Mutations in a minibinder against a Clostridium magnum helix-turn-helix domain protein

The target was a helix-turn-helix domain protein from Clostridium magnum, or possibly one domain of it: MKNIRYIDKYKRESYSIGEIAKYFGVSITTINNWLKEGRFLGVPGRAKNKTRISENAVWISSTGERFCIKDLIAEAVENEKKRAASSKNEEKNALMEVLSYYEEKYGDTYEKIKNKVSKTSEELRDLSEWRYILERVKSELI

The starting binder was: SSKEEEKERKLEKLKRALAKAIVEKFMHSKKAAAGEDKEGNEKKVKEYNKKIDVLFAQIAELEAQ

The two are predicted to dock like this:
Amino acid sequence: MKNIRYIDKYKRESYSIGEIAKYFGVSITTINNWLKEGRFLGVPGRAKNKTRISENAVWISSTGERFCIKDLIAEAVENEKKRAASSKNEEKNALMEVLSYYEEKYGDTYEKIKNKVSKTSEELRDLSEWRYILERVKSELI
Amino acid sequence: SSKEEEKERKLEKLKRALAKAIVEKFMHSKKAAAGEDKEGNEKKVKEYNKKIDVLFAQIAELEAQ
Repeated sequence: MKNIRYIDKYKRESYSIGEIAKYFGVSITTINNWLKEGRFLGVPGRAKNKTRISENAVWISSTGERFCIKDLIAEAVENEKKRAASSKNEEKNALMEVLSYYEEKYGDTYEKIKNKVSKTSEELRDLSEWRYILERVKSELI
Repeated sequence: SSKEEEKERKLEKLKRALAKAIVEKFMHSKKAAAGEDKEGNEKKVKEYNKKIDVLFAQIAELEAQ
């Protein structure tokens, strides 16, 4: 739920061990081992229960390559944000587009159009579909 | 009762399929209006109308039980 994070790009950040483990896709134990092994440059040499890792820290990969934590986290955050928002947000946006289509086609709200006295087969189909999309949106917005 | 719970699960599944079918039809209708493979997309719209009407019937039958 709180995966949609407001990130102030002018704010300097540091991260908990748990947050780093999440972004790397590894266990907290693995991060602690890497700290013990000296694979995080710019972090105090002793791990503590509340150790925080600066965004300017450097991680050394198994091949010896060096990567800035800020760059790795930025990519992980963008991918996670895209994945989470894409699955739910895409459905919500699509439902809202269908509702907008009906309101523009008929020039009024569902409640007004459903009470029209004489309806064609096309209007009956549209109203049936419009009703179900409205109900779906209500269940998704609770 | 567990029978009523199973009916509600089936009904929710059908309603989700219905909403998805309506959205897919809308996407094909939008592509046809933009001139993208108009014939193919209009054919898809007709296919989705059939699927939607079957789903309407299935939901109505289940609700009547």

All structures and outcomes here were predicted by computation, and none was measured in an assay.

1. We begin with p.Ala19Val, in the binder's first helix, where alanine rested against target Arg136. The mutation was computed to be strongly favorable, and this mutant became the running best. Valine reached target Tyr132 as well, and binder Lys15 gained a salt bridge to target Glu135. The branched side chain probably filled space that alanine had left empty.

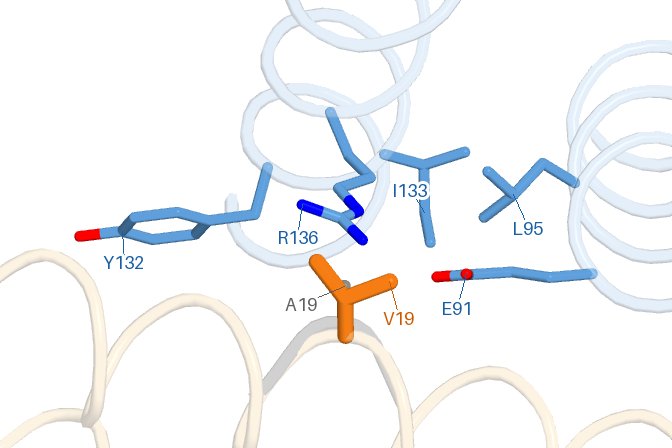
The p.Ala19Val site with target Leu95, Tyr132, Ile133 and Arg136, showing the old side chain in gray, the new in orange and target residues in blue. Dashes in these pictures mark polar contacts in a single prediction; the text counts only contacts that most of the models share.

2. In the second helix, p.Asp53Glu lengthened a side chain that met target Trp59, Ser61 and Phe67, hydrogen-bonded to Ser61 and Thr63, and paired with Arg125. It was computed to be unfavorable. Glutamate kept only Arg125, and the binder moved. Charge alone was apparently not enough here.

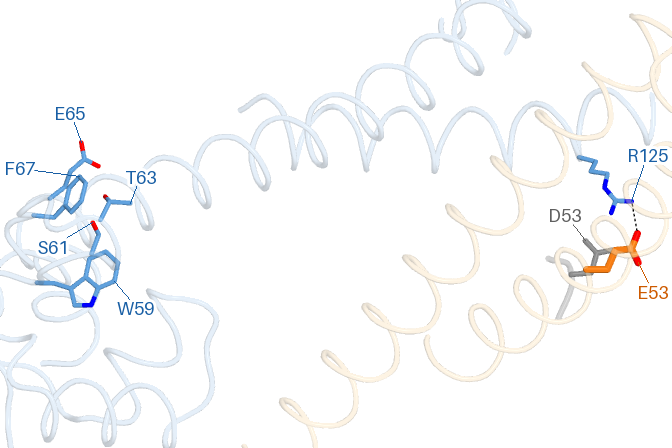
The p.Asp53Glu site with target Trp59, Ser61, Thr63, Phe67 and Arg125.

3. Next came p.Lys15Pro, at a first-helix lysine that lay against target Tyr132 and paired with Glu135. This was computed to be strongly unfavorable. Proline only grazed Tyr132, the salt bridge disappeared, and the binder shifted. Lacking a backbone amide hydrogen, proline probably also distorted the helix.

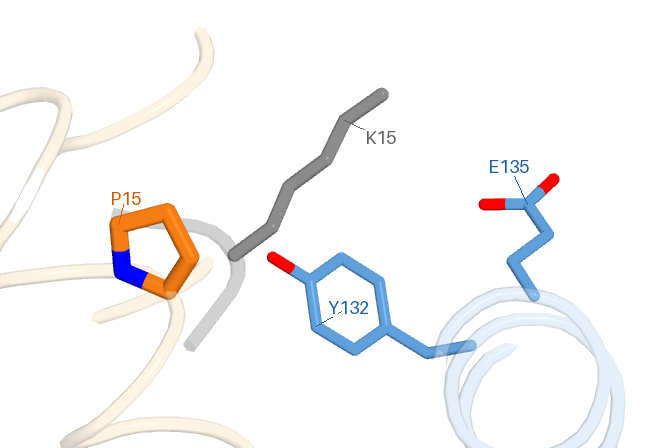
The p.Lys15Pro site with target Tyr132 and Glu135.

4. With p.Met27Arg, a charge replaced a first-helix methionine that brushed target Ala94 and Glu97. The mutant was computed to be strongly unfavorable. Arginine skimmed Ala94 without pairing with Glu97, and binder Lys15 lost its bridge to target Glu135. An unpartnered charge may have been costly, though these contacts hardly explain so large an effect.

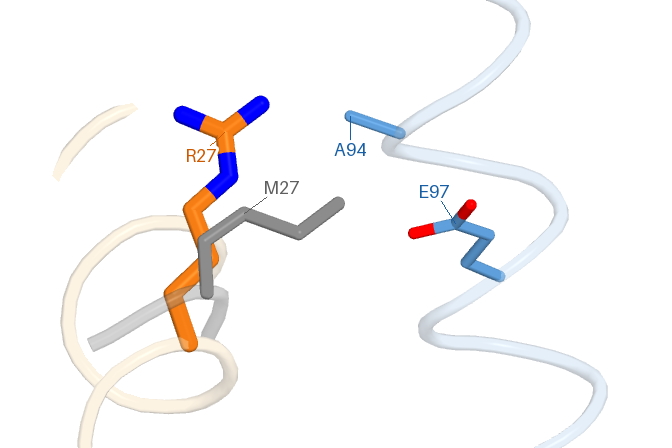
The p.Met27Arg site with target Ala94 and Glu97.

5. One residue earlier, p.Phe26Tyr added a hydroxyl to a ring nestled against target Glu97, Val98 and Tyr101. That addition was computed to be unfavorable. Tyrosine kept those neighbors and hydrogen-bonded to Glu97, but the binder shifted, breaking links to target Glu135 and Arg125. There may have been too little room for extra bulk.

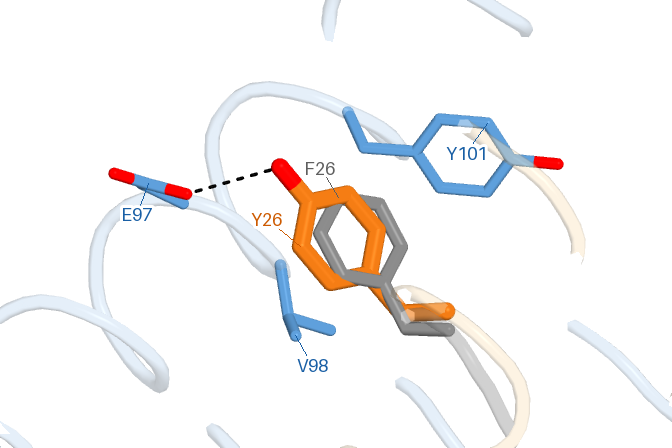
The p.Phe26Tyr site with target Glu97, Val98 and Tyr101.

6. Then p.Lys25Arg exchanged a first-helix lysine that paired with target Glu129, close to the like-charged Arg125. It was computed to be about neutral and was not kept. Arginine preserved the salt bridge, although the binder moved and shed contacts elsewhere. Either positive side chain seemed to serve.

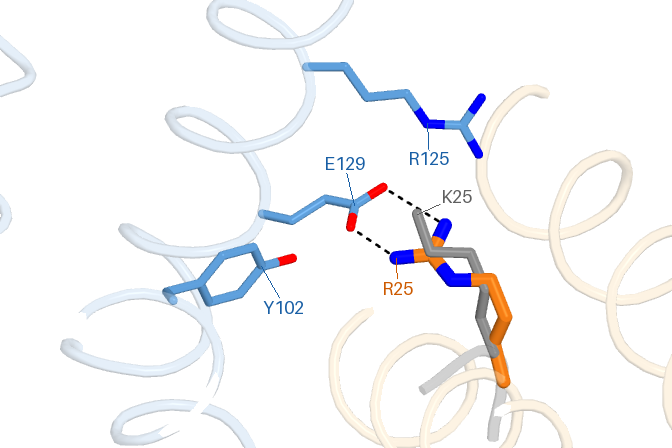
The p.Lys25Arg site with target Arg125 and Glu129.

7. In the second helix, p.Glu47Lys reversed a charge that made only glancing contact with target Glu75. The reversal was computed to be roughly neutral, so glutamate stayed. Lysine found no lasting partner, suggesting that this position was peripheral.

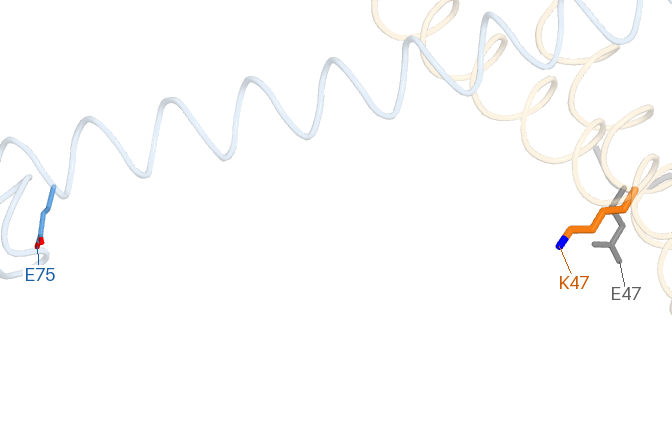
The p.Glu47Lys site with target Glu75.

8. We returned to the aspartate that linked target Ser61, Thr63 and Arg125 with p.Asp53Thr. The substitution was computed to be unfavorable. Threonine held no steady target contact, and as the binder shifted, its Asn49 lost a hydrogen bond to target Arg125. Taken with the glutamate mutant, this suggested that both aspartate's charge and its short reach mattered.

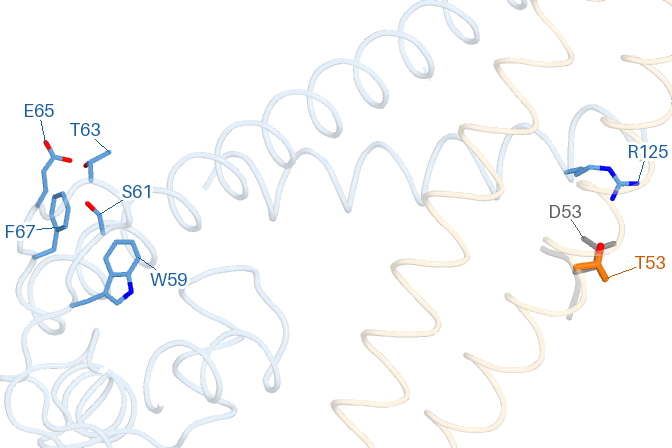
The p.Asp53Thr site with target Trp59, Ser61, Thr63, Phe67 and Arg125.

9. The mutation p.Tyr48Phe removed the hydroxyl from a second-helix tyrosine with no persistent target contact. Its effect was computed to be negligible, and it was set aside. Phenylalanine did not engage the target either, so the hydroxyl probably contributed little.

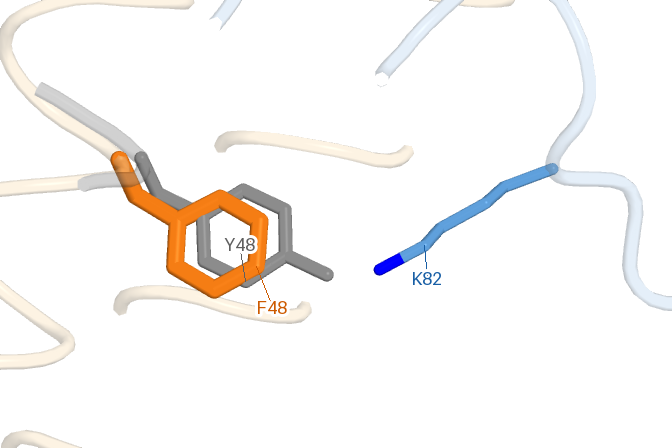
The p.Tyr48Phe site with target Lys82.

10. Back in the first helix, p.Leu18Phe enlarged a residue that leaned on target Tyr132. The larger side chain was computed to be unfavorable. It still met Tyr132, but the binder moved, its Phe56 lost that same tyrosine, and its Lys15 lost target Glu135. The rigid ring probably crowded a spot where leucine had fitted.

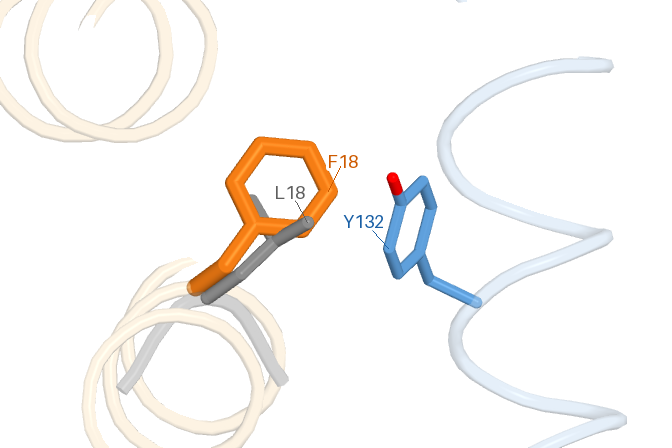
The p.Leu18Phe site with target Tyr132.

11. With p.Phe26Val, a small branched residue replaced the ring lying against target Glu97, Val98 and Tyr101. This mutant was computed to be favorable and became the running best, now carrying Val19 and Val26. Valine retained Val98 and Tyr101. The binder resettled, bringing its Val23 onto target Ala94 and Val98 and giving its Lys15 a backbone hydrogen bond with target Tyr132. Less bulk plausibly allowed a closer fit, outweighing lost polar links to target Glu97, Arg125 and Glu135.

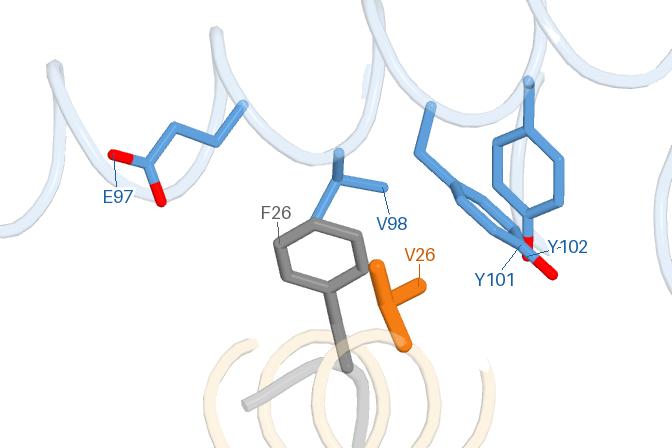
The p.Phe26Val site with target Glu97, Val98, Tyr101 and Tyr102.

12. A helical turn further on, p.Lys30Arg replaced a lysine resting on target Tyr101. It was computed to be about neutral and was not carried forward. Arginine kept Tyr101 and added salt bridges to target Glu97 and Glu104. Such pairs may gain little when water competes for the charges.

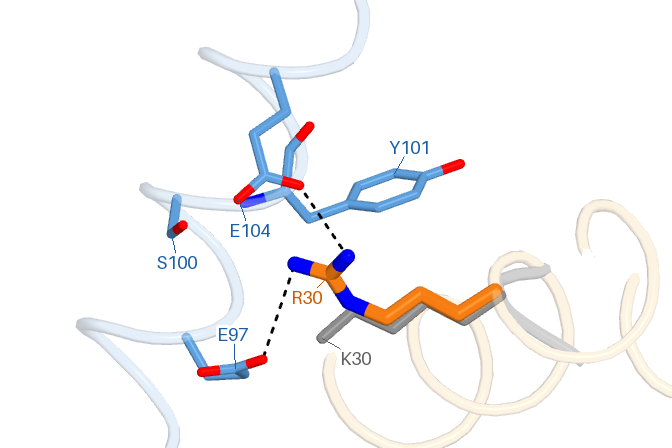
The p.Lys30Arg site with target Glu97, Tyr101 and Glu104.

13. In the second helix, p.Gly40Glu altered a position that had no steady contact with the target. The outcome was computed to be essentially unchanged, and glycine remained. Glutamate generally suits helices better, but it too stayed clear of the interface.

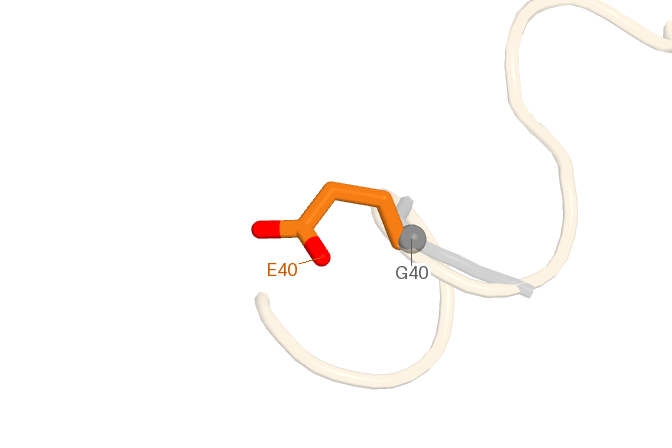
The p.Gly40Glu site, with no target residue near enough to draw.

14. In the first helix, p.Ile22Met swapped out a branched residue that sat against target Glu129 and Ile133. The swap was computed to be roughly neutral, leaving the running best unchanged. Methionine also reached target Tyr132, but binder Glu12 lost its bridge to target Arg136, and binder Lys15 its hydrogen bond with Tyr132. Gains and losses may have cancelled.

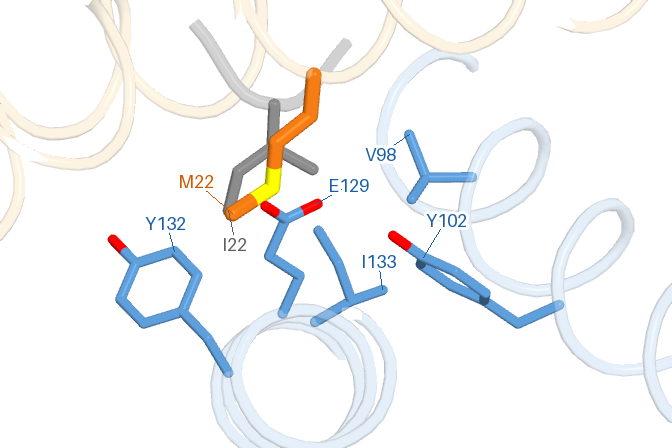
The p.Ile22Met site with target Glu129, Tyr132 and Ile133.

15. Next, p.Lys25Ser shortened the lysine that lay along target Glu129 and formed a salt bridge with it. Shortening was computed to be unfavorable. Serine made no lasting target contact. Since arginine had been tolerated, the position seemed to need a long, positive side chain, despite the nearby target Arg125.

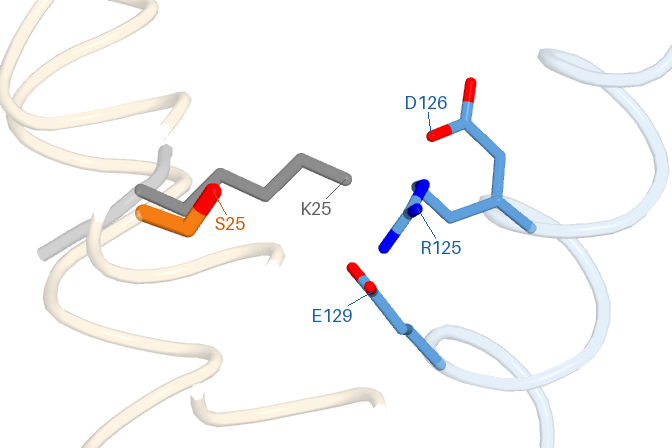
The p.Lys25Ser site with target Arg125, Asp126 and Glu129.

16. The mutation p.Met27Arg was then made in the Val26 background, where methionine had no steady target contact. Here it was computed to be favorable, giving a new running best. Arginine lay against target Glu97 and formed a salt bridge with it. Binder Lys30 also paired with Glu97, and binder Ile22 reached target Val98. The repositioning that came with Val26 had probably offered arginine the partner it lacked beside Phe26.

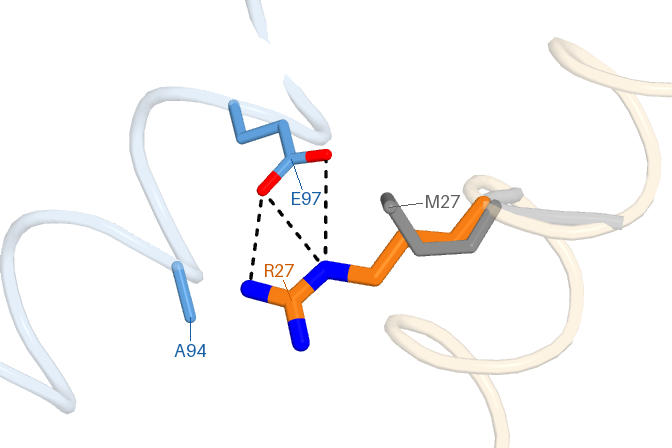
The p.Met27Arg site in the Val26 background, with target Ala94 and Glu97.

The best design overall was p.Ala19Val + p.Phe26Val + p.Met27Arg. It was computed to be far more favorable than the start, with a confidently predicted interface. Its sequence was: SSKEEEKERKLEKLKRALVKAIVEKVRHSKKAAAGEDKEGNEKKVKEYNKKIDVLFAQIAELEAQ

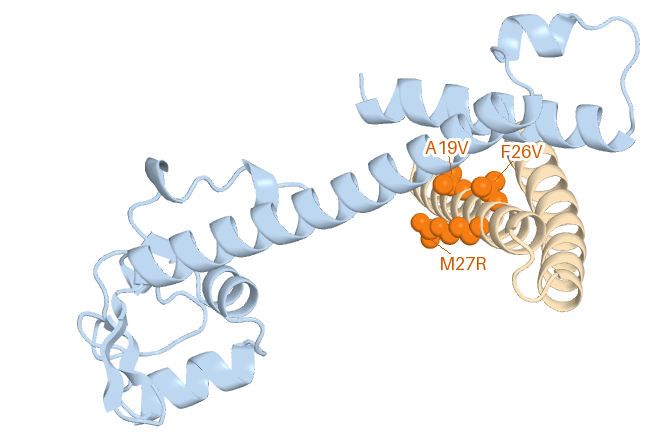
The whole final complex, with the target pale blue, the binder pale orange and the side chains that differ from the start as orange spheres.

So what did this target want? The predictions favored modestly sized hydrophobic residues along the binder's first helix. Leu18, Val19, Ile22, Val23 and Val26 together covered target Ala94, Leu95, Val98, Tyr101, Tyr132 and Ile133, and methionine was tolerated at position 22. From the second helix, binder Ile52 and Phe56 added contact around target Glu129 and Tyr132.

Around that core, the predictions favored charges with reachable partners: lysine or arginine at binder position 25 for target Glu129, aspartate at 53 for target Arg125, and arginine at 27, alongside binder Lys30, for target Glu97. Binder Glu12 paired with target Arg136 but was never varied, while the mutations at binder positions 40, 47 and 48 mattered little.

The predictions argued against proline at binder position 15, phenylalanine at 18, serine at 25, aromatic rings at 26, and glutamate or threonine at 53. Arginine at 27 was favored with valine at 26 and strongly disfavored with phenylalanine there, so those two positions were best chosen together.